A minibinder for the Hymenobacter phenylalanine–tRNA ligase alpha subunit

A tyrosine stands on one helix of the site, with a glutamate next door and arginines and a lysine nearby. The target is the alpha subunit of phenylalanine–tRNA ligase from Hymenobacter, or possibly one domain of it, and the binder is a helical protein of 92 residues. All structures and binding effects here are model predictions, and experiments might show otherwise.

Target: MAEEAKERTLLQRVLDTLPRNHTVLKDAQQALAAKGTEVTRGALYEVIKGRSKKPELMEAILDAAEATKARTAALEARAQKLADQ

Starting binder: MEEEKLTKEEEKEVDKILDKMADEIANPGKGPKVLKEVVKKVKKIKSKKFLKRAAKLIKEIEETKRFLTKHIALQELAYALVRQEIIEKRNQ

The predicted pose of the binder on its target:
């Protein structure tokens, strides 16, 4: 299913839903480093494109994406509350 | 066939360059300018293997309509470029 480069992987689709100023790759790289796993940015691109299957890296990217979505949603809710006052 | 490895310090410097580029691309309208600058540098690279890879990435960037997909592909191209520039400087 995701064997060819012409379709976006699930990770790429997730990243496409984020704010344009997101820092998910940097965040994932930093989180992995904090756990003692040093990875290059290139290793993350390989996982995002489906050329490499490394569950720890995939998990770190997904965790960073979820955190980004949670921050965005919390800010929107806060702004909505203030606007409704 | 495999790409030459960079030191960990070189990879960190590459990451710093990419973070700065990602910040620039996030500004509306800056993506095409960054792409132009990257393509200009790509043309100076001697490695034919790299040039074939870069052409595929440039085509991907140009064909995709989705901003964030373009953004990630441009970052991948920039990563490959900066790595290749370091490799070619070492080999001169």
């Amino acid at each position: 299913m995701a064997e060819e480069a012409k379709e976006r992987t699930l990770l790429q689709r997730v990243l496409d839903t984020l704010p344009r100023n997101h820092t998910v790759l940097k965040d994932a790289q930093q989180a992995l480093a904090a756990k003692g796993t040093e990875v290059t940015r290139g290793a993350l691109y390989e996982v995002i494109k489906g050329r490499s299957k490394k569950p720890e890296l995939m998990e770190a990217i997904l965790d960073a994406a979820e955190a980004t979505k949670a921050r965005t949603a919390a800010l929107e809710a806060r702004a909505q509350k203030l606007a409704d006052q | 066939m495999e790409e030459e490895k960079l030191t960990k310090e070189e990879e960190k410097e590459v990451d710093k360059i990419l973070d700065k580029m990602a910040d620039e691309i996030a500004n509306p309208g800056k993506g095409p300018k960054v792409l132009k600058e990257v393509v200009k540098k790509v043309k100076k690279i001697k490695s034919k293997k790299f040039l074939k890879r870069a052409a595929k990435l440039i085509k991907e960037i140009e064909e995709t309509k989705r901003f964030l997909t373009k953004h990630i592909a441009l970052q991948e191209l920039a990563y490959a470029l900066v790595r290749q520039e370091i490799i070619e400087k070492r080999n001169q």

The binder presents mainly its first and fourth helices to the target, and the fourth lies against that tyrosine, Tyr45. Each round makes one or more swaps in the parent, the best design so far.

Round 1. R53K replaces an arginine in the binder's third helix that lies near the like-charged Arg51 of the target. Predicted binding after the swap is about the same. Lys53 makes no lasting contact, which suggests the repulsion costs little. The parent stays.

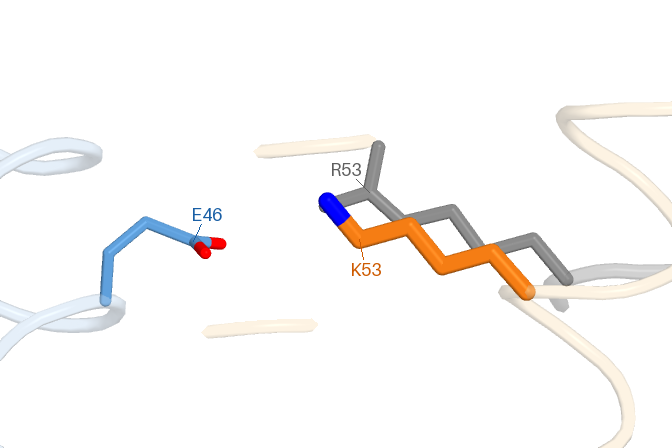
R53K near target Glu46, with the old side chain in gray, the new one in orange and target residues in blue. Here and below, any dashes link polar atoms that lie close in one sampled model; only those that persist from model to model count as bonds in the text.

Round 2. I72E puts an acid in the binder's fourth helix, where isoleucine brushes target Gln12, Leu15, Leu25 and Tyr45. If we introduce it, the model shows looser binding. No reliable pose emerges, perhaps because these largely nonpolar neighbors cannot compensate a charge for the water it sheds. Ile72 stays.

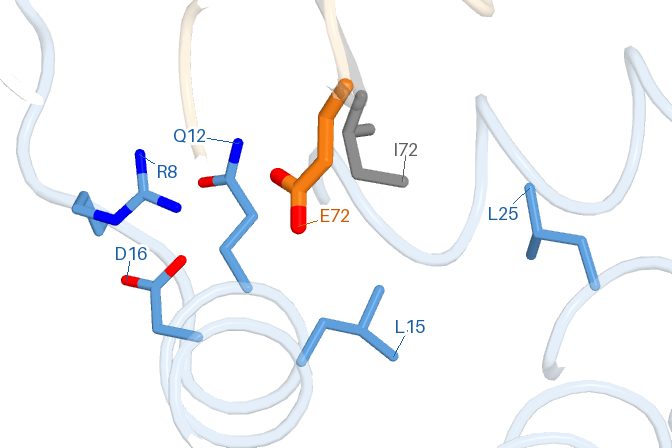
I72E among target Gln12, Leu15, Asp16 and Leu25.

Round 3. H71R changes a fourth-helix histidine that grazes target Arg20. It yields a binder predicted to grip far more firmly than the parent. Arg71 hydrogen-bonds to the backbone of target Arg20 and His22 and rests against His22, while binder Thr69 and Ile72 settle onto target Gln12 and Leu15, respectively. Arginine's length and hydrogen-bond donors probably let it reach loop carbonyls that histidine cannot. This design becomes the parent.

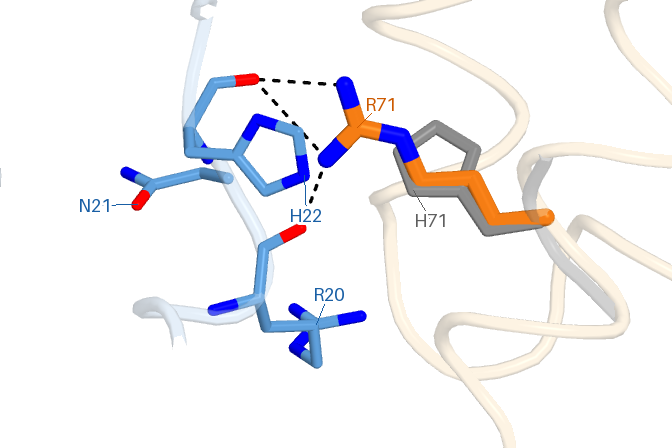
H71R beside target Arg20, Asn21 and His22.

Round 4. K56F, E60M and T69A come together. Binder Lys56 has no regular partner, Glu60 forms a salt bridge with target Lys49, and Thr69 touches target Gln12 and hydrogen-bonds to target Asp16 through both backbone and side chain. With these swaps in place, predicted binding falls sharply. The model cannot place the binder with confidence. Losing the salt bridge or the threonine hydroxyl could be responsible, and all three swaps are dropped.

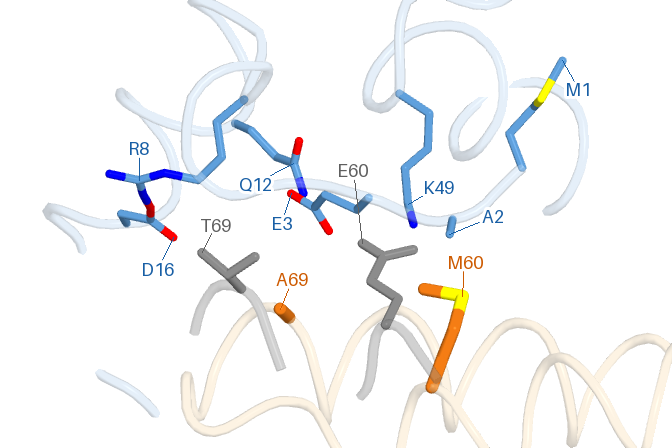
T69A and E60M with target Gln12, Asp16 and Lys49.

Round 5. L18M, E24L and R66K alter the binder's first helix and a loop. Leu18 lies against target Arg41, Glu24 has no regular partner, and Arg66 presses on target Arg8 despite their like charges. Computed binding after the swaps is essentially unchanged. Met18 only skims target Arg41 and Tyr45, Leu24 stays clear of the interface, and Lys66 behaves much like the arginine. The parent stays.

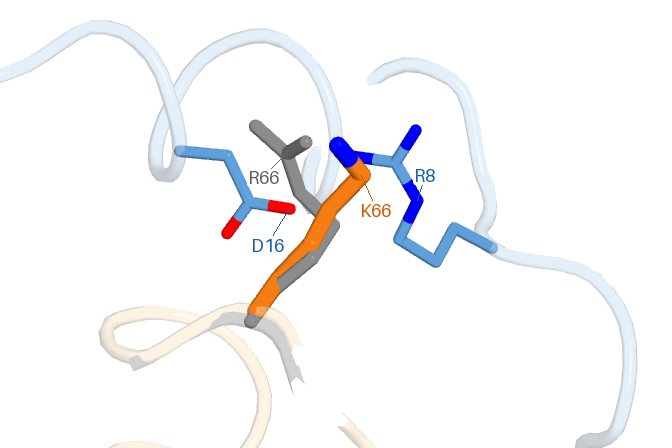
R66K beside target Arg8 and Asp16.

Round 6. E11T, T69V and I72V replace binder Glu11, which grazes target Thr40; Thr69, bonded to target Asp16; and Ile72, now seated on target Gln12, Leu15 and Tyr45. If we introduce them, we see much looser binding in the model. The pose becomes uncertain. Valine mimics threonine's shape without its hydroxyl and is a carbon short of isoleucine, so either change may matter. None is kept.

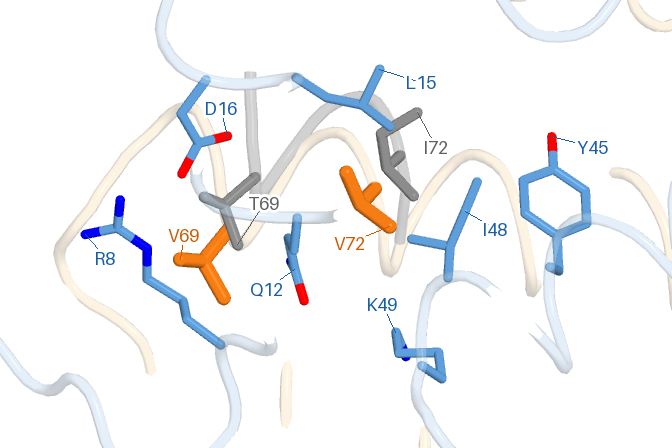
I72V and T69V with target Gln12, Leu15, Asp16 and Tyr45.

Round 7. R66Q removes the binder's positive charge next to target Arg8. The result is expected to grip far less firmly than the parent. Gln66 hydrogen-bonds to Arg8, but binder Thr69 and Ile72 both leave target Gln12. Trading repulsion for a hydrogen bond would ordinarily help, and the contacts do not fully explain the loss. Arg66 stays.

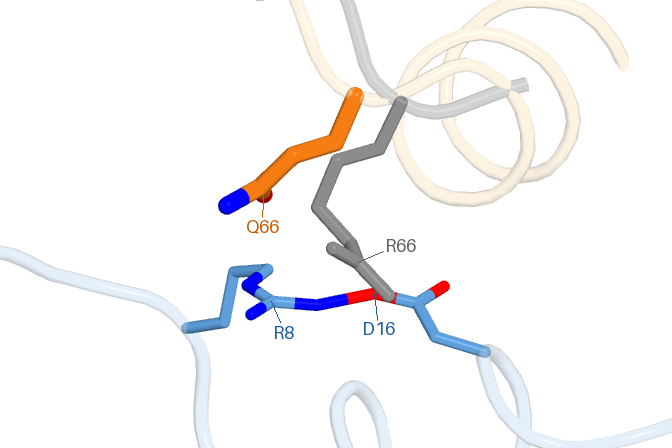
R66Q beside target Arg8 and Asp16.

Round 8. R53K returns in the current parent, where binder Arg53 still sits near target Arg51. With it in place, predicted binding stays level. The lysine again finds no lasting partner, so the position seems peripheral, and the swap is set aside.

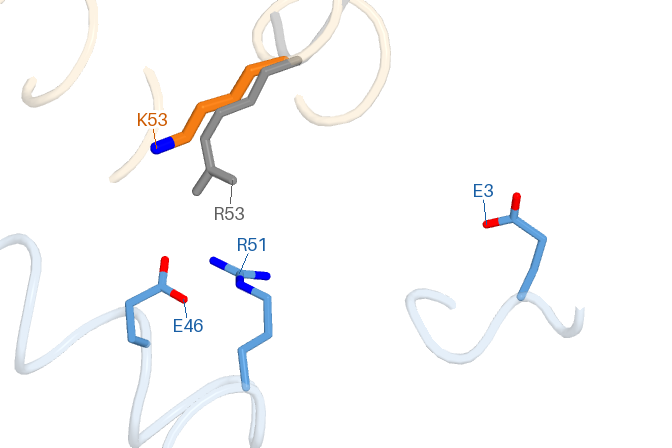
R53K with target Glu3, Glu46 and Arg51.

Round 9. Y79Q replaces a fourth-helix ring that covers target Arg41, Gly42 and Tyr45. Modelled binding after the swap is weaker. Gln79 reaches only Tyr45. Glycine has no side chain, and a broad ring probably fills the space above it better than a slim amide does. Tyr79 stays.

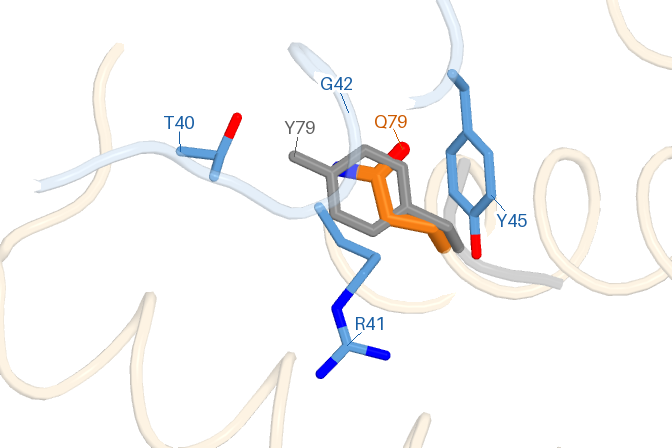
Y79Q against target Arg41, Gly42 and Tyr45.

Round 10. E11F, A26L and L68F enlarge three binder residues. Glu11 grazes target Thr40, Ala26 meets target Asn21, and Leu68 nestles against target Asp16, Leu18 and Arg20. If we introduce them, the prediction is much looser binding. No dependable pose is found. Crowding along the target's loop is plausible, though no single swap can be blamed. The parent stays.

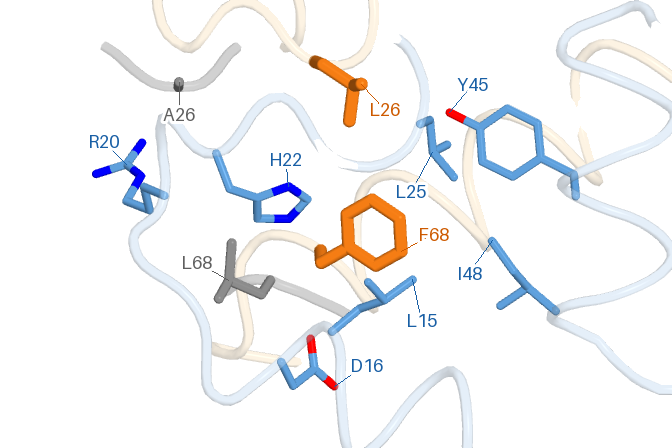
L68F and A26L with target Leu15, Asp16, Arg20 and His22.

Round 11. E11R, D15E and K56M change binder Glu11, at the edge of target Thr40; Asp15, hydrogen-bonded to target Gln29; and the unpartnered Lys56. They yield a binder predicted to hold far less firmly than the parent. Glu15 keeps Gln29 and adds Thr40 and the backbone of target Arg41, while Arg11 and Met56 have no steady partners. Binder Leu68 gains target His22, but binder Asp19, Ala26 and Thr69 lose target Lys26, Asn21 and Gln12, respectively. Those losses may outweigh the gains. The swaps are dropped.

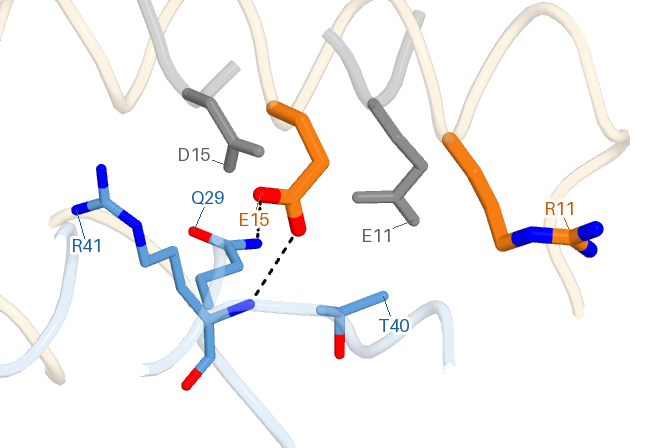
D15E and E11R with target Gln29, Thr40 and Arg41.

Round 12. P28G removes a proline ring at the end of the binder's first helix that leans on target Arg20. With it in place, predicted binding rises. Gly28 makes no steady contact, yet binder Asp15 now packs against target Arg41, and binder Leu68 against target His22. A smaller, more flexible residue may let its neighbors settle. This design becomes the parent.

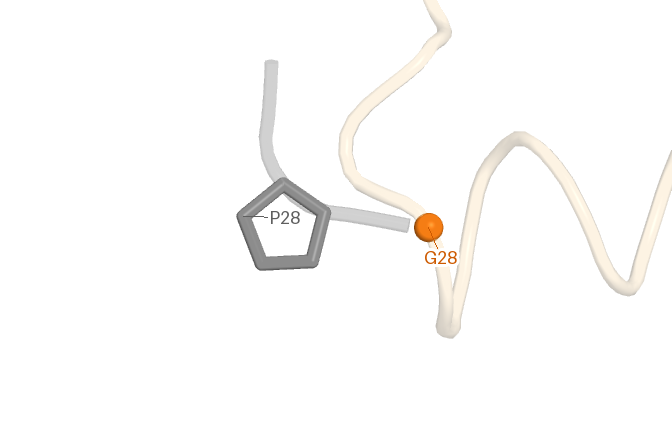
P28G, with the old binder laid onto the new pose and no target residue close enough to draw.

Round 13. R66H puts a histidine where the binder's arginine rests on target Arg8. Computed binding after the swap is much weaker. His66 touches and hydrogen-bonds to Arg8, but binder Thr69 and Ile72 leave target Gln12, and binder Asp15 leaves target Arg41. The cost may lie in these indirect changes, though that is uncertain. Arg66 stays.

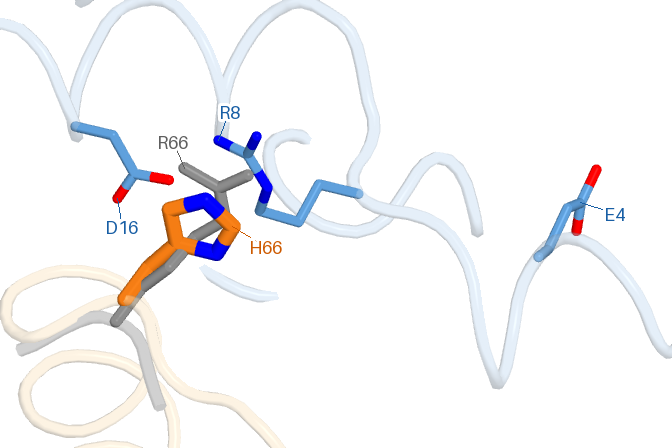
R66H with target Glu4, Arg8 and Asp16.

Round 14. R66Q, L68N and Q75E replace binder Arg66, on target Arg8; Leu68, on target Asp16, Arg20 and His22; and Gln75, by now only brushing target Tyr45. If we introduce them, the model shows tighter binding. Gln66 rests on Arg8 and Asp16, Glu75 still brushes Tyr45, and Asn68 touches Asp16 and hydrogen-bonds to the backbone of target Leu15 and Leu18. The contacts lost in round 13 disappear here too, so their loss alone cannot explain that result. Since R66Q fared badly by itself in an earlier parent, the new backbone bonds are an attractive explanation, but L68N is not tested alone. All three swaps pass into the new parent.

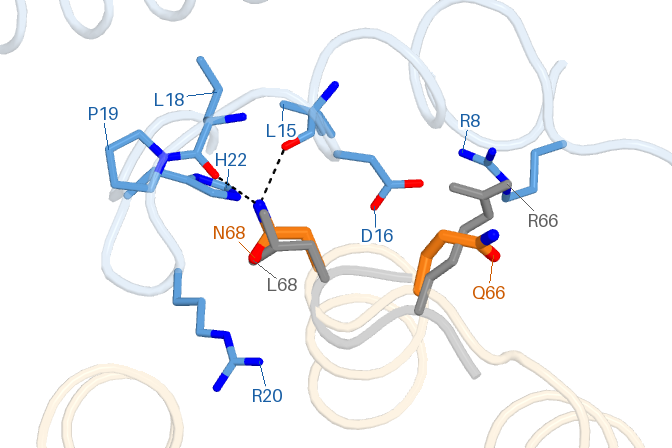
L68N and R66Q with target Arg8, Leu15, Asp16 and Leu18.

Round 15. L18E, T69Y and R71L change binder Leu18, on target Arg41; Thr69, touching target Arg8 and bonded to Asp16; and Arg71, bonded to the backbone of target Arg20 and His22. They yield a binder expected to grip far less firmly than the parent. Its position can no longer be resolved. Leucine cannot supply arginine's hydrogen bonds, and tyrosine probably holds its hydroxyl too far out to replace threonine's, but the effects cannot be separated. The parent stays.

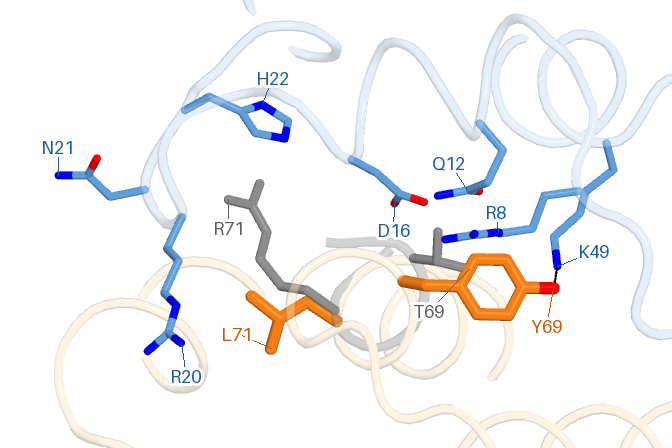
T69Y and R71L with target Arg8, Asp16, Arg20 and His22.

Round 16. D19E, F67W and E75Y enlarge binder Asp19, which touches target Lys26 and forms a salt bridge with Arg41; Phe67, on target Arg20; and Glu75, beside target Tyr45. With these in place, predicted binding falls steeply. Glu19 keeps the salt bridge and bonds to target Gln29, Trp67 stays on Arg20, and Tyr75 covers target Arg41, Gly42 and Tyr45. However, the pose shifts, parting binder Asp15, Leu18 and Ala26 from target Gln29, Arg41 and Asn21, respectively. The added bulk may displace the first helix. The swaps are dropped.

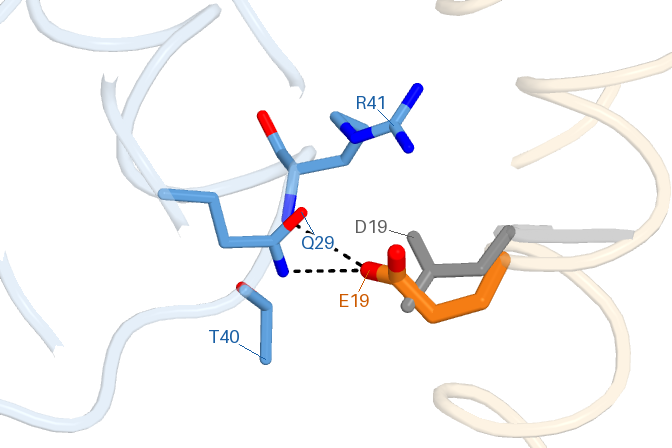
D19E with target Gln29, Thr40 and Arg41, the old binder laid onto the new pose.

The best design is the parent from round 14, carrying P28G, R66Q, L68N, H71R and Q75E. Its interface is modelled with confidence, and it is predicted to bind far better than the starting design.

Final binder: MEEEKLTKEEEKEVDKILDKMADEIANGGKGPKVLKEVVKKVKKIKSKKFLKRAAKLIKEIEETKQFNTKRIALEELAYALVRQEIIEKRNQ

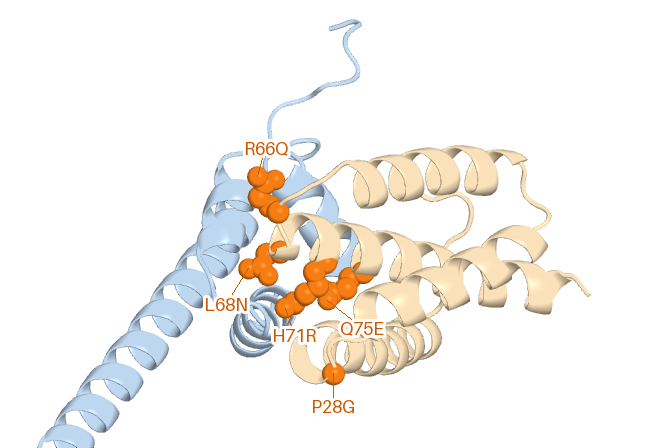
The final complex, with the target in pale blue, the binder in pale orange and side chains that differ from the start as orange spheres.

Against this target, the predictions favor a fourth helix that offers hydrogen bonds to the exposed backbone from target Leu15 to His22. Arginine at binder position 71 has the clearest support, and asparagine at 68 is supported as part of a combination. Thr69 supplies a short hydroxyl side chain for target Asp16, and every design lacking it loses its pose, though always alongside other swaps. Around target Tyr45, the predictions favor a nonpolar residue at 72 and an aromatic ring at 79. Glycine is preferred to proline at 28.

The final model also retains binder Glu60 and Glu76 opposite target Lys49, and binder Asp15, Leu18 and Asp19 along target Gln29 and Arg41, although none is tested alone. The predictions discourage an acid at 72, glutamine at 79, several enlarged interface residues at once, and a lone change to glutamine or histidine at 66. They give no reason to assume that removing a like-charge pair, or adding contacts at one residue, improves the fit of the whole binder.